The target is a protein from Pseudomonadota, in the family of ribulose-5-phosphate 4-epimerase and related epimerases and aldolases: MTENQLREQVCELAKSMFDRGLTGGSSGNISARTEDGGLLVSPTGSCFGALDPANLSRFDVAGQQIDGHKPTKEMNLHQAFYDTRSTAGAVVQL

The starting design is an 85-residue minibinder: GPVFLSDANRERLYGKVFLVFDRKTRFLYVPVSQPELSVEERIRRTRKLFKRLGLEITSIELEYGPDGVLYFVVVATNTEPFELN

Computed backbone of the complex, before any changes:
């Protein structure tokens, strides 16, 4: 899976949850592990119904942001899940 | 090293729901930080959540994660998207 395909899938999952009424306004946040061991993270203040694949916060394997907007304020909780679960591929906070 | 869920981080989980998608187990659901709720009520809320996600649960178990937090480990089926597989 390419990174662009992953960006699209992250946004599609978020939209699906928004459409099902599981989030509203700017509530909720999502992240996914990239193939190179980095992360894609939803931006602070973003809406699951309107995520833009280009604006996702992108972190490299060293934990440095290399692209996108400012990440969710909950980034440290997402990081903790990935740090304790080597097989975790995505984290959603509703 | 990384900060595991300390007491302060556990407090930040209160009232929140996390879905952690594991490639080897289809999903984990975190029925986090409402210790006042019975196990039965937490199960009911988990089933309601998965029904709203359009997921058919095939198994649900309680398990402590490596962070010391109690999780529901849920196996379910869905036709899409990638994180629900």
């Amino acid at each position: 899976m390419t990174e662009n395909q992953l960006r699209e899938q992250v946004c599609e999952l978020a939209k699906s949850m928004f459409d099902r009424g599981l989030t509203g306004g700017s509530s909720g946040n999502i992240s996914a592990r990239t193939e190179d061991g980095g992360l894609l993270v939803s931006p602070t203040g973003s809406c699951f119904g309107a995520l833009d694949p280009a604006n996702l916060s992108r972190f490299d394997v060293a934990g440095q942001q290399i692209d996108g907007h400012k990440p969710t304020k909950e980034m440290n909780l997402h990081q903790a899940f990935y740090d304790t679960r080597s097989t975790a591929g995505a984290v959603v906070q509703l | 090293g990384p900060v595991f869920l300390s007491d302060a981080n556990r407090e930040r989980l209160y009232g929140k729901v996390f879905l952690v998608f594991d490639r080897k187990t289809r999903f984990l659901y975190v029925p986090v930080s409402q210790p006042e709720l019975s196990v039965e009520e937490r199960i009911r809320r988990t089933r309601k959540l998965f029904k709203r996600l359009g997921l058919e649960i095939t198994s649900i178990e309680l398990e402590y994660g490596p962070d010391g937090v109690l999780y529901f480990v849920v196996v379910a089926t869905n036709t899409e998207p990638f994180e629900l597989n």

The site centers on the target's strand from Gly89 to Gln93, which pairs with the binder's first strand. Beside it lie a target helix bearing Leu77 and Phe81, the charged loop residue Glu74, and a hydrophobic patch of Leu13, Met17 and Leu22. All structures and outcomes here are computed, and none has been measured.

## Position 27

Problem: Phe27, in the binder's second strand, has no steady target contact. In what direction, if any, would aspartate in its place move predicted binding?

Solution: Sharply downward. No reliable pose emerges. Phenylalanine may support the binder's own fold in a way that a small, charged side chain cannot. The starting design remains the current lead.

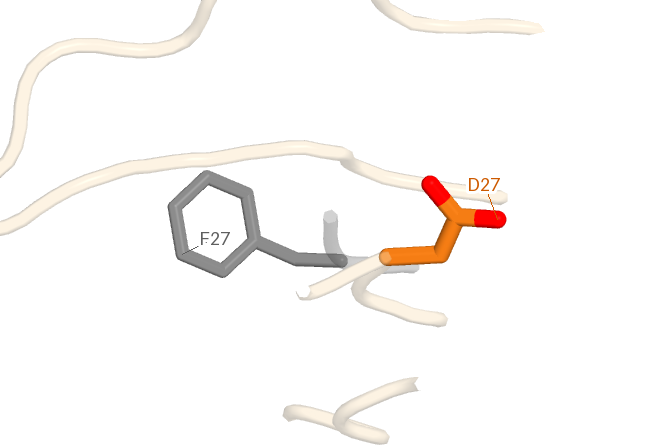
Aspartate in place of Phe27, with no target residue close enough to draw; close-ups show old side chains in gray, new ones in orange and target residues in blue. Here and below, any dashes link polar atoms that lie close in one sampled model; the text counts only contacts that most of the models share.

## Position 22

Problem: Asp22 ends the binder's first strand, hydrogen bonding to and resting against the target's Thr87. How does glycine in its place alter the modelled interaction?

Solution: The interaction is diminished. Glycine only grazes the target's Thr87, Ala88 and Gly89, and binder Leu53 loses target Met17. Removing the side chain probably costs a polar anchor and loosens the strand's end.

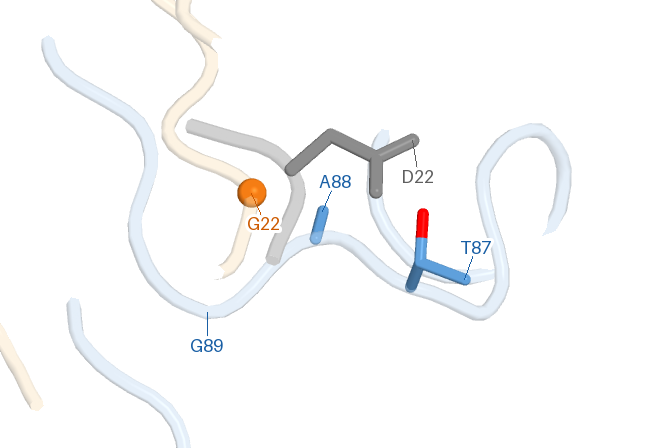
Glycine in place of Asp22, with the target's Thr87, Ala88 and Gly89.

## Position 18

Problem: Phe18, in the binder's first strand, lies against the target's Leu77, Phe81 and Gln93. How does leucine in its place rate for predicted binding?

Solution: Very harmful, most likely. The model finds no dependable pose. Leucine is also hydrophobic, so the ring's size and flat face seem to matter here.

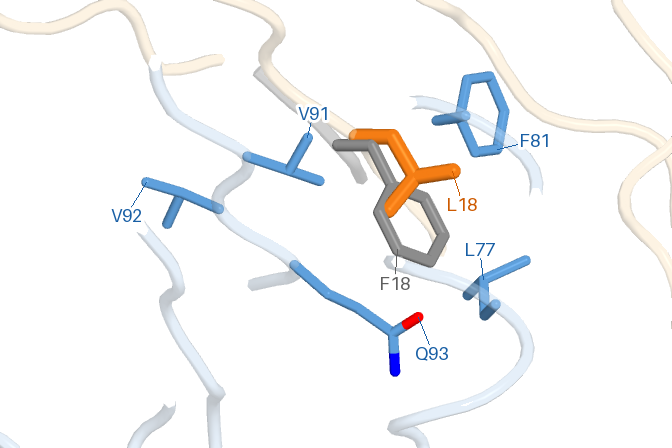
Leucine in place of Phe18, with the target's Leu77, Phe81, Val91, Val92 and Gln93.

## Position 46

Problem: Thr46, in the binder's second helix, makes no lasting contact with the target. With isoleucine in its place, would predicted binding suffer?

Solution: No, it would improve greatly, and this candidate becomes the current lead. Ile46 does not engage the target either. However, binder Phe4 gains target Leu77 and Phe81, and binder Phe18 gains Val91, while binder Val17 and Asp22 lose their packing on Leu94 and Thr87. Isoleucine is more hydrophobic and better suited to helices, so it may firm up the fold behind the interface.

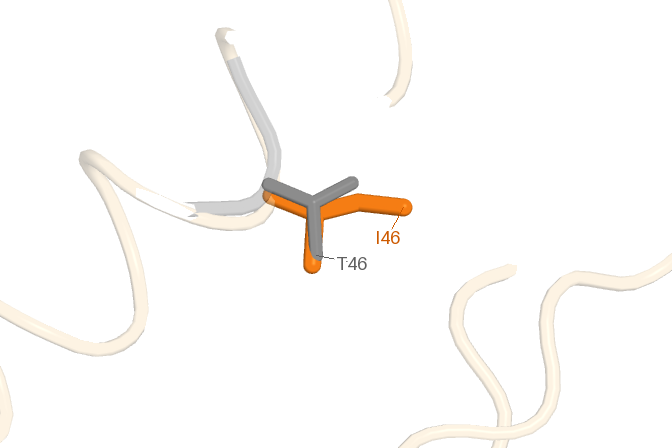
Isoleucine in place of Thr46, with no target residue near enough to show.

## Position 83

Problem: Glu83, in a binder loop, just brushes the target's Gln9. Is alanine in its place positive, negative or null for predicted affinity?

Solution: Strongly negative, most likely. Alanine skims the target's Met1 and Gln9, and binder Asp22 settles against Thr87 again. These small changes do not explain the drop.

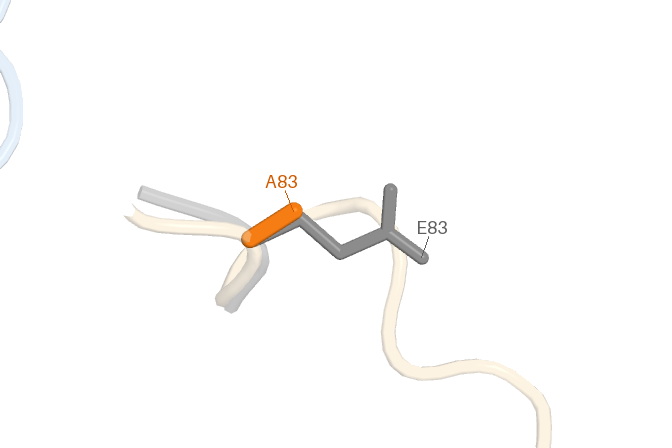
Alanine in place of Glu83, with no target residue in drawing range.

## Position 84

Problem: The binder's loop residue Leu84 rests on Gln9 and Leu13 of the target's first helix. Which way, if any, would aspartate in its place move predicted binding?

Solution: Steeply downward. Asp84 holds no steady contact. Binder Phe4 and Phe18 lose the packing that came with Ile46, and new contacts elsewhere, such as binder Val3 on target Asn76, do not compensate. A short, charged side chain probably suits this largely nonpolar patch poorly.

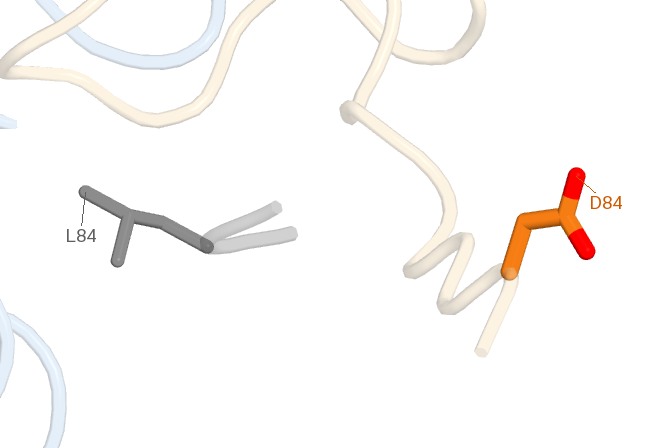
Aspartate in place of Leu84, with the old binder laid onto the new pose and no target residue close enough to draw.

## Position 16

Problem: Lys16, in the loop before the binder's first strand, only grazes the target's Gln93 and Leu94 in the current lead. What does phenylalanine in its place do to the modelled interaction?

Solution: The interaction is greatly diminished. The ring lies against target Gln93, but binder Phe4 loses Leu77 and Phe81, and binder Phe18 loses Val91. Lysine forms a salt bridge with target Glu74 in the starting design, so a flexible positive group may fit this area better.

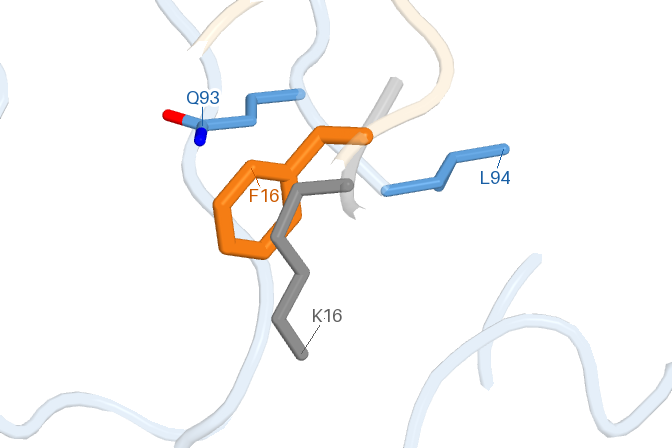
Phenylalanine in place of Lys16, with the target's Gln93 and Leu94.

## Position 28

Problem: Leu28, in the binder's second strand, leans on the target's Arg85. How does phenylalanine in its place rate for predicted binding?

Solution: Beneficial, most likely, and this candidate, which keeps Ile46, becomes the current lead. Phe28 has no steady target contact. Elsewhere, binder Lys16 regains its salt bridge with Glu74, Asp22 packs against Thr87, and Arg23 hydrogen bonds to the backbone of target Arg33. Binder Phe21 gives up its packing on Leu13, Met17 and Ala90. The larger ring may adjust how the binder's sheet sits, favoring these polar contacts.

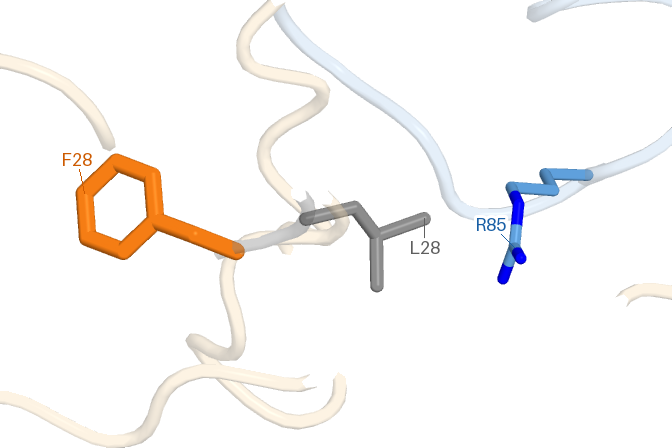
Phenylalanine in place of Leu28, with the target's Arg85.

## Position 67

Problem: Asp67, in a binder loop, sits against the target's Thr84. Would leucine in its place hurt predicted binding?

Solution: Yes, it would suffer. Leucine meets target Ala80 instead, and the pose shifts. Binder Asp22 gains a salt bridge with Arg85, but binder Phe18 loses Val91 and binder Arg23 loses hydrogen bonds to Arg33 and Thr87. The new hydrophobic contact may draw the binder away from a better seat.

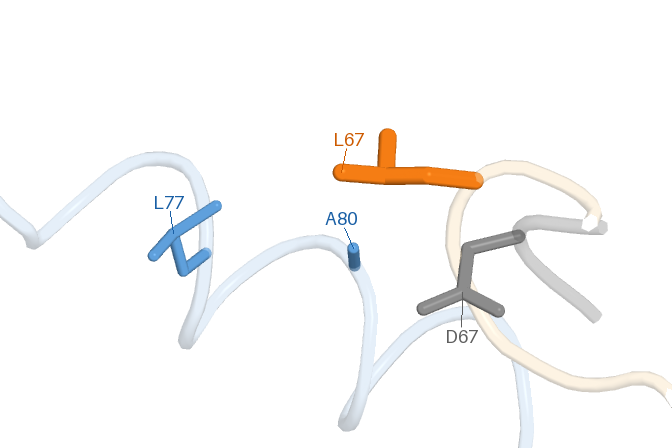
Leucine in place of Asp67, with the old binder laid onto the new pose and the target's Leu77 and Ala80.

## Position 9

Problem: Asn9, in the binder's first helix, touches the target's Leu77. Is aspartate in its place positive, negative or null for predicted affinity?

Solution: Decidedly negative, most likely. Asp9 lets go of the target, and the binder shifts, with the same losses at its Phe18 and Arg23 as in the previous candidate. The shape hardly changes, which suggests that negative charge is unwelcome beside the target's nonpolar Leu77 and acidic Glu74.

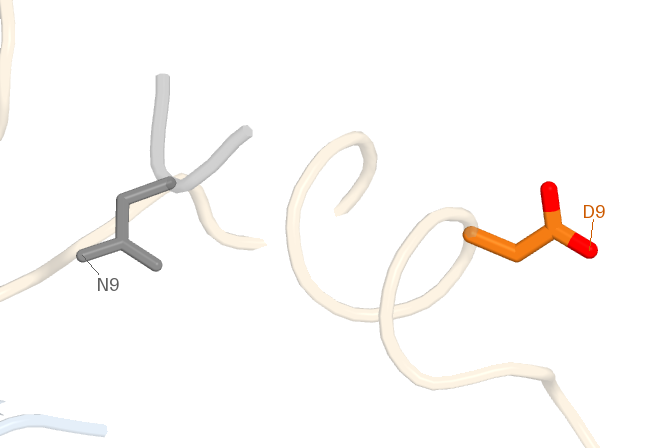
Aspartate in place of Asn9, with the old binder laid onto the new pose and no target residue near enough to show.

## Position 12

Problem: Arg12, in the binder's first helix, forms a salt bridge with the target's Glu74, hydrogen bonds to Lys73's backbone and lies against Leu77. Where would phenylalanine in its place take predicted binding?

Solution: Far downward. The pose changes, and the ring merely brushes target Leu22. Phenylalanine offers neither the charge nor the hydrogen bond donors that probably hold this helix in position.

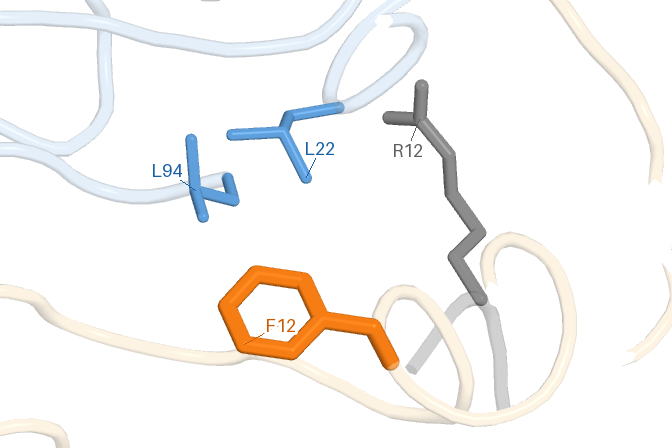
Phenylalanine in place of Arg12, with the old binder laid onto the new pose and the target's Leu22 and Leu94.

## Position 3

Problem: Val3, in the binder's opening loop, has no consistent target contact. How does lysine in its place affect the modelled interaction?

Solution: It leaves the interaction essentially unaltered, and the current lead stands. Lysine does not engage the target either, and probably points into solvent.

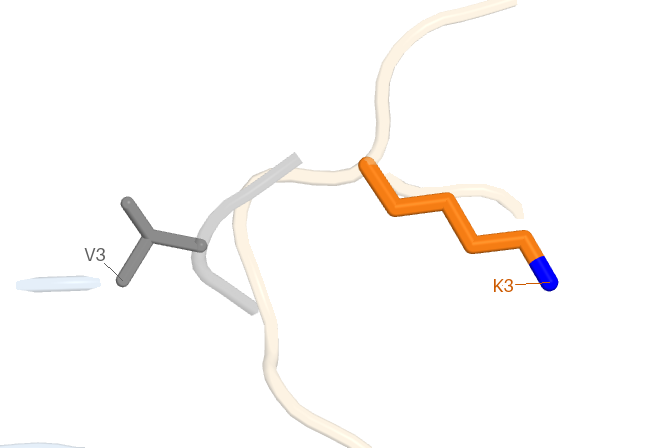
Lysine in place of Val3, with the old binder laid onto the new pose and no target residue in drawing range.

## Position 19

Problem: Leu19, in the binder's first strand, pairs backbone to backbone with the target's Val92. How does lysine in its place rate for predicted binding?

Solution: Very harmful, most likely. The backbone bond survives, but the pose moves, parting binder Lys16 from Glu74, Phe18 from Val91 and Arg23 from Arg33. Lysine plausibly brings a charge into hydrophobic surroundings at the paired strands.

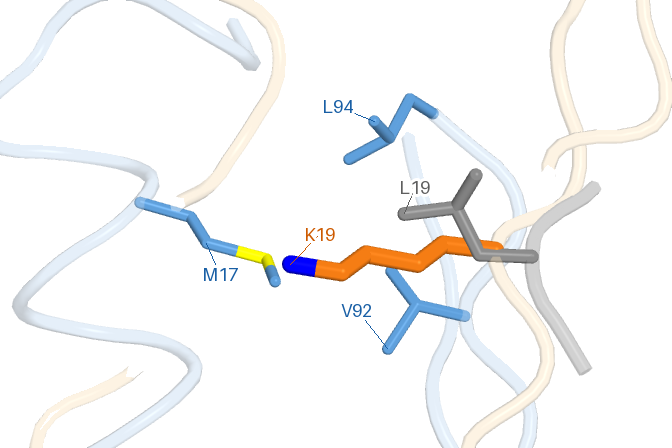
Lysine in place of Leu19, with the target's Met17, Val92 and Leu94.

## Position 84 again

Problem: In the current lead, binder Leu84 rests on the target's Leu6 and Gln9. With tryptophan in its place, would predicted binding suffer?

Solution: No, it would hold about steady, so the current lead stays. Tryptophan spreads across target Met1, Leu6, Gln9, Val10, Leu13, Ala32 and Ala90. Meanwhile binder Arg23 loses its hydrogen bond to target Arg33 and sits near that like charge, which may offset the extra packing. Taken with the aspartate result, this suggests that nonpolar character matters more here than size.

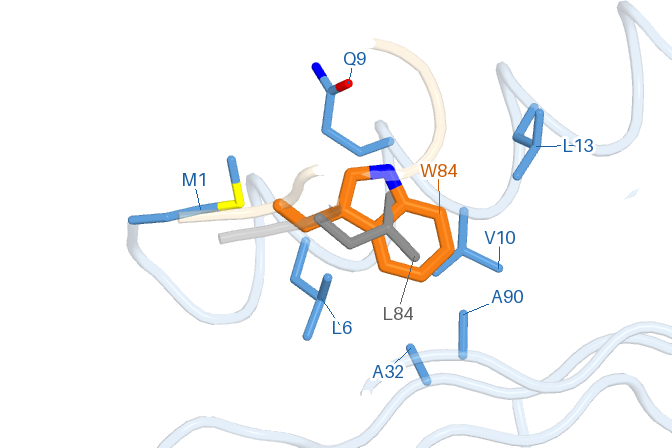
Tryptophan in place of Leu84, with the target's Met1, Leu6, Gln9, Val10, Leu13, Ala32 and Ala90.

## Position 13

Problem: Leu13, in the binder's first helix, lightly touches the target's Leu77 and Phe81. Is isoleucine in its place positive, negative or null for predicted affinity?

Solution: Strongly negative, most likely. Ile13 has no steady contact, and the binder moves, its Lys16 losing Glu74 and its Phe18 losing Val91. Isoleucine branches closer to the backbone, which may disturb how this helix packs.

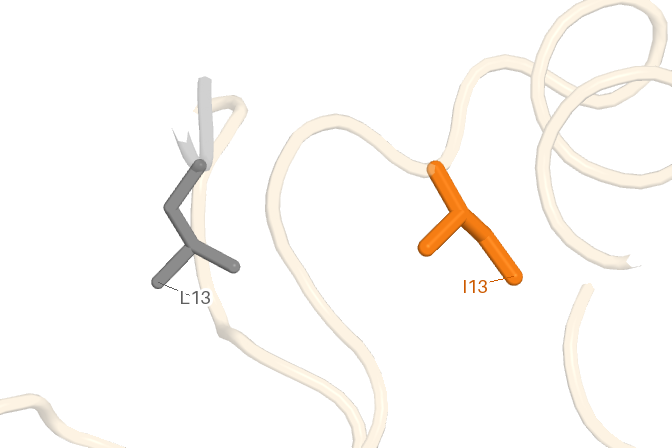
Isoleucine in place of the binder's Leu13, with the old binder laid onto the new pose and no target residue close enough to draw.

## Position 24

Problem: Lys24, in the loop after the binder's first strand, lies against the target's Thr87. In what direction, if any, would threonine in its place move predicted binding?

Solution: No direction; it stays roughly put, and the current lead is kept. Threonine preserves the Thr87 contact, while binder Asn85 replaces Arg23 in bonding to target Arg33's backbone. Lysine's length and charge appear dispensable.

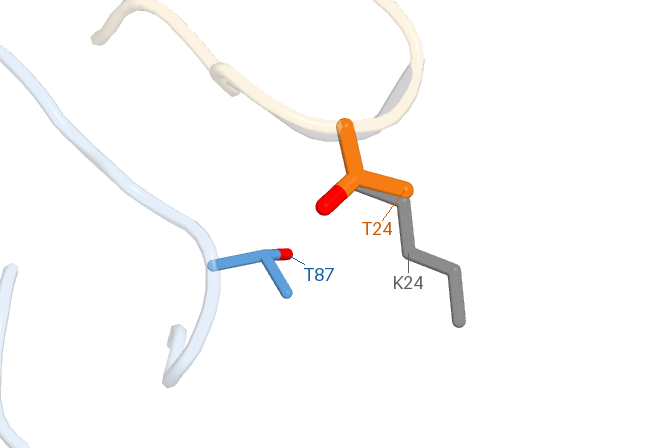
Threonine in place of Lys24, with the target's Thr87.

## The design and its target

The best design overall has isoleucine in place of Thr46 and phenylalanine in place of Leu28, and is predicted to bind far better than the start: GPVFLSDANRERLYGKVFLVFDRKTRFFYVPVSQPELSVEERIRRIRKLFKRLGLEITSIELEYGPDGVLYFVVVATNTEPFELN

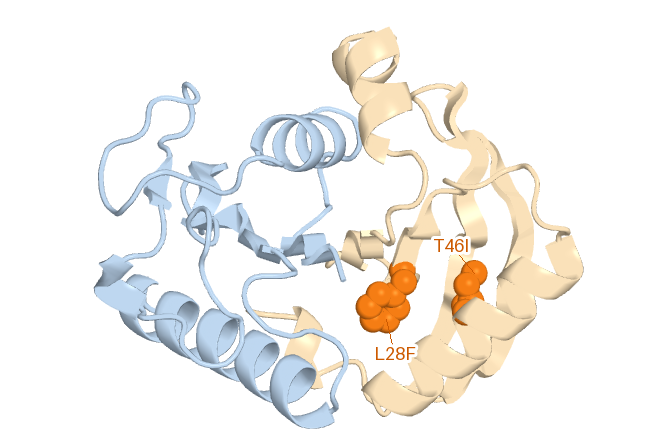
The whole final complex, with the target pale blue, the binder pale orange and side chains that differ from the start as orange spheres.

The predictions favor a binder whose residues 17 to 23 run along the target's strand, bonding backbone to backbone from Leu94 to Thr87. They favor an aromatic ring at binder position 18 against target Leu77, Phe81 and Val91, a hydrophobic residue at 19, and aspartate at 22 to bond with Thr87. Binder Arg12 and Lys16 supply positive charge for target Glu74, while leucine or tryptophan at 84 covers the target's first helix.

Away from direct contact, the predictions favor Ile46, Phe28 and Phe27, probably for their support of the fold. Binder positions 3 and 24 tolerate the substitutions tried. The models disfavor negative charge at binder positions 9, 27 and 84, lysine at 19, and phenylalanine at 12 or 16. They also favor keeping binder Leu13, Asp67 and Glu83, however light their contacts look.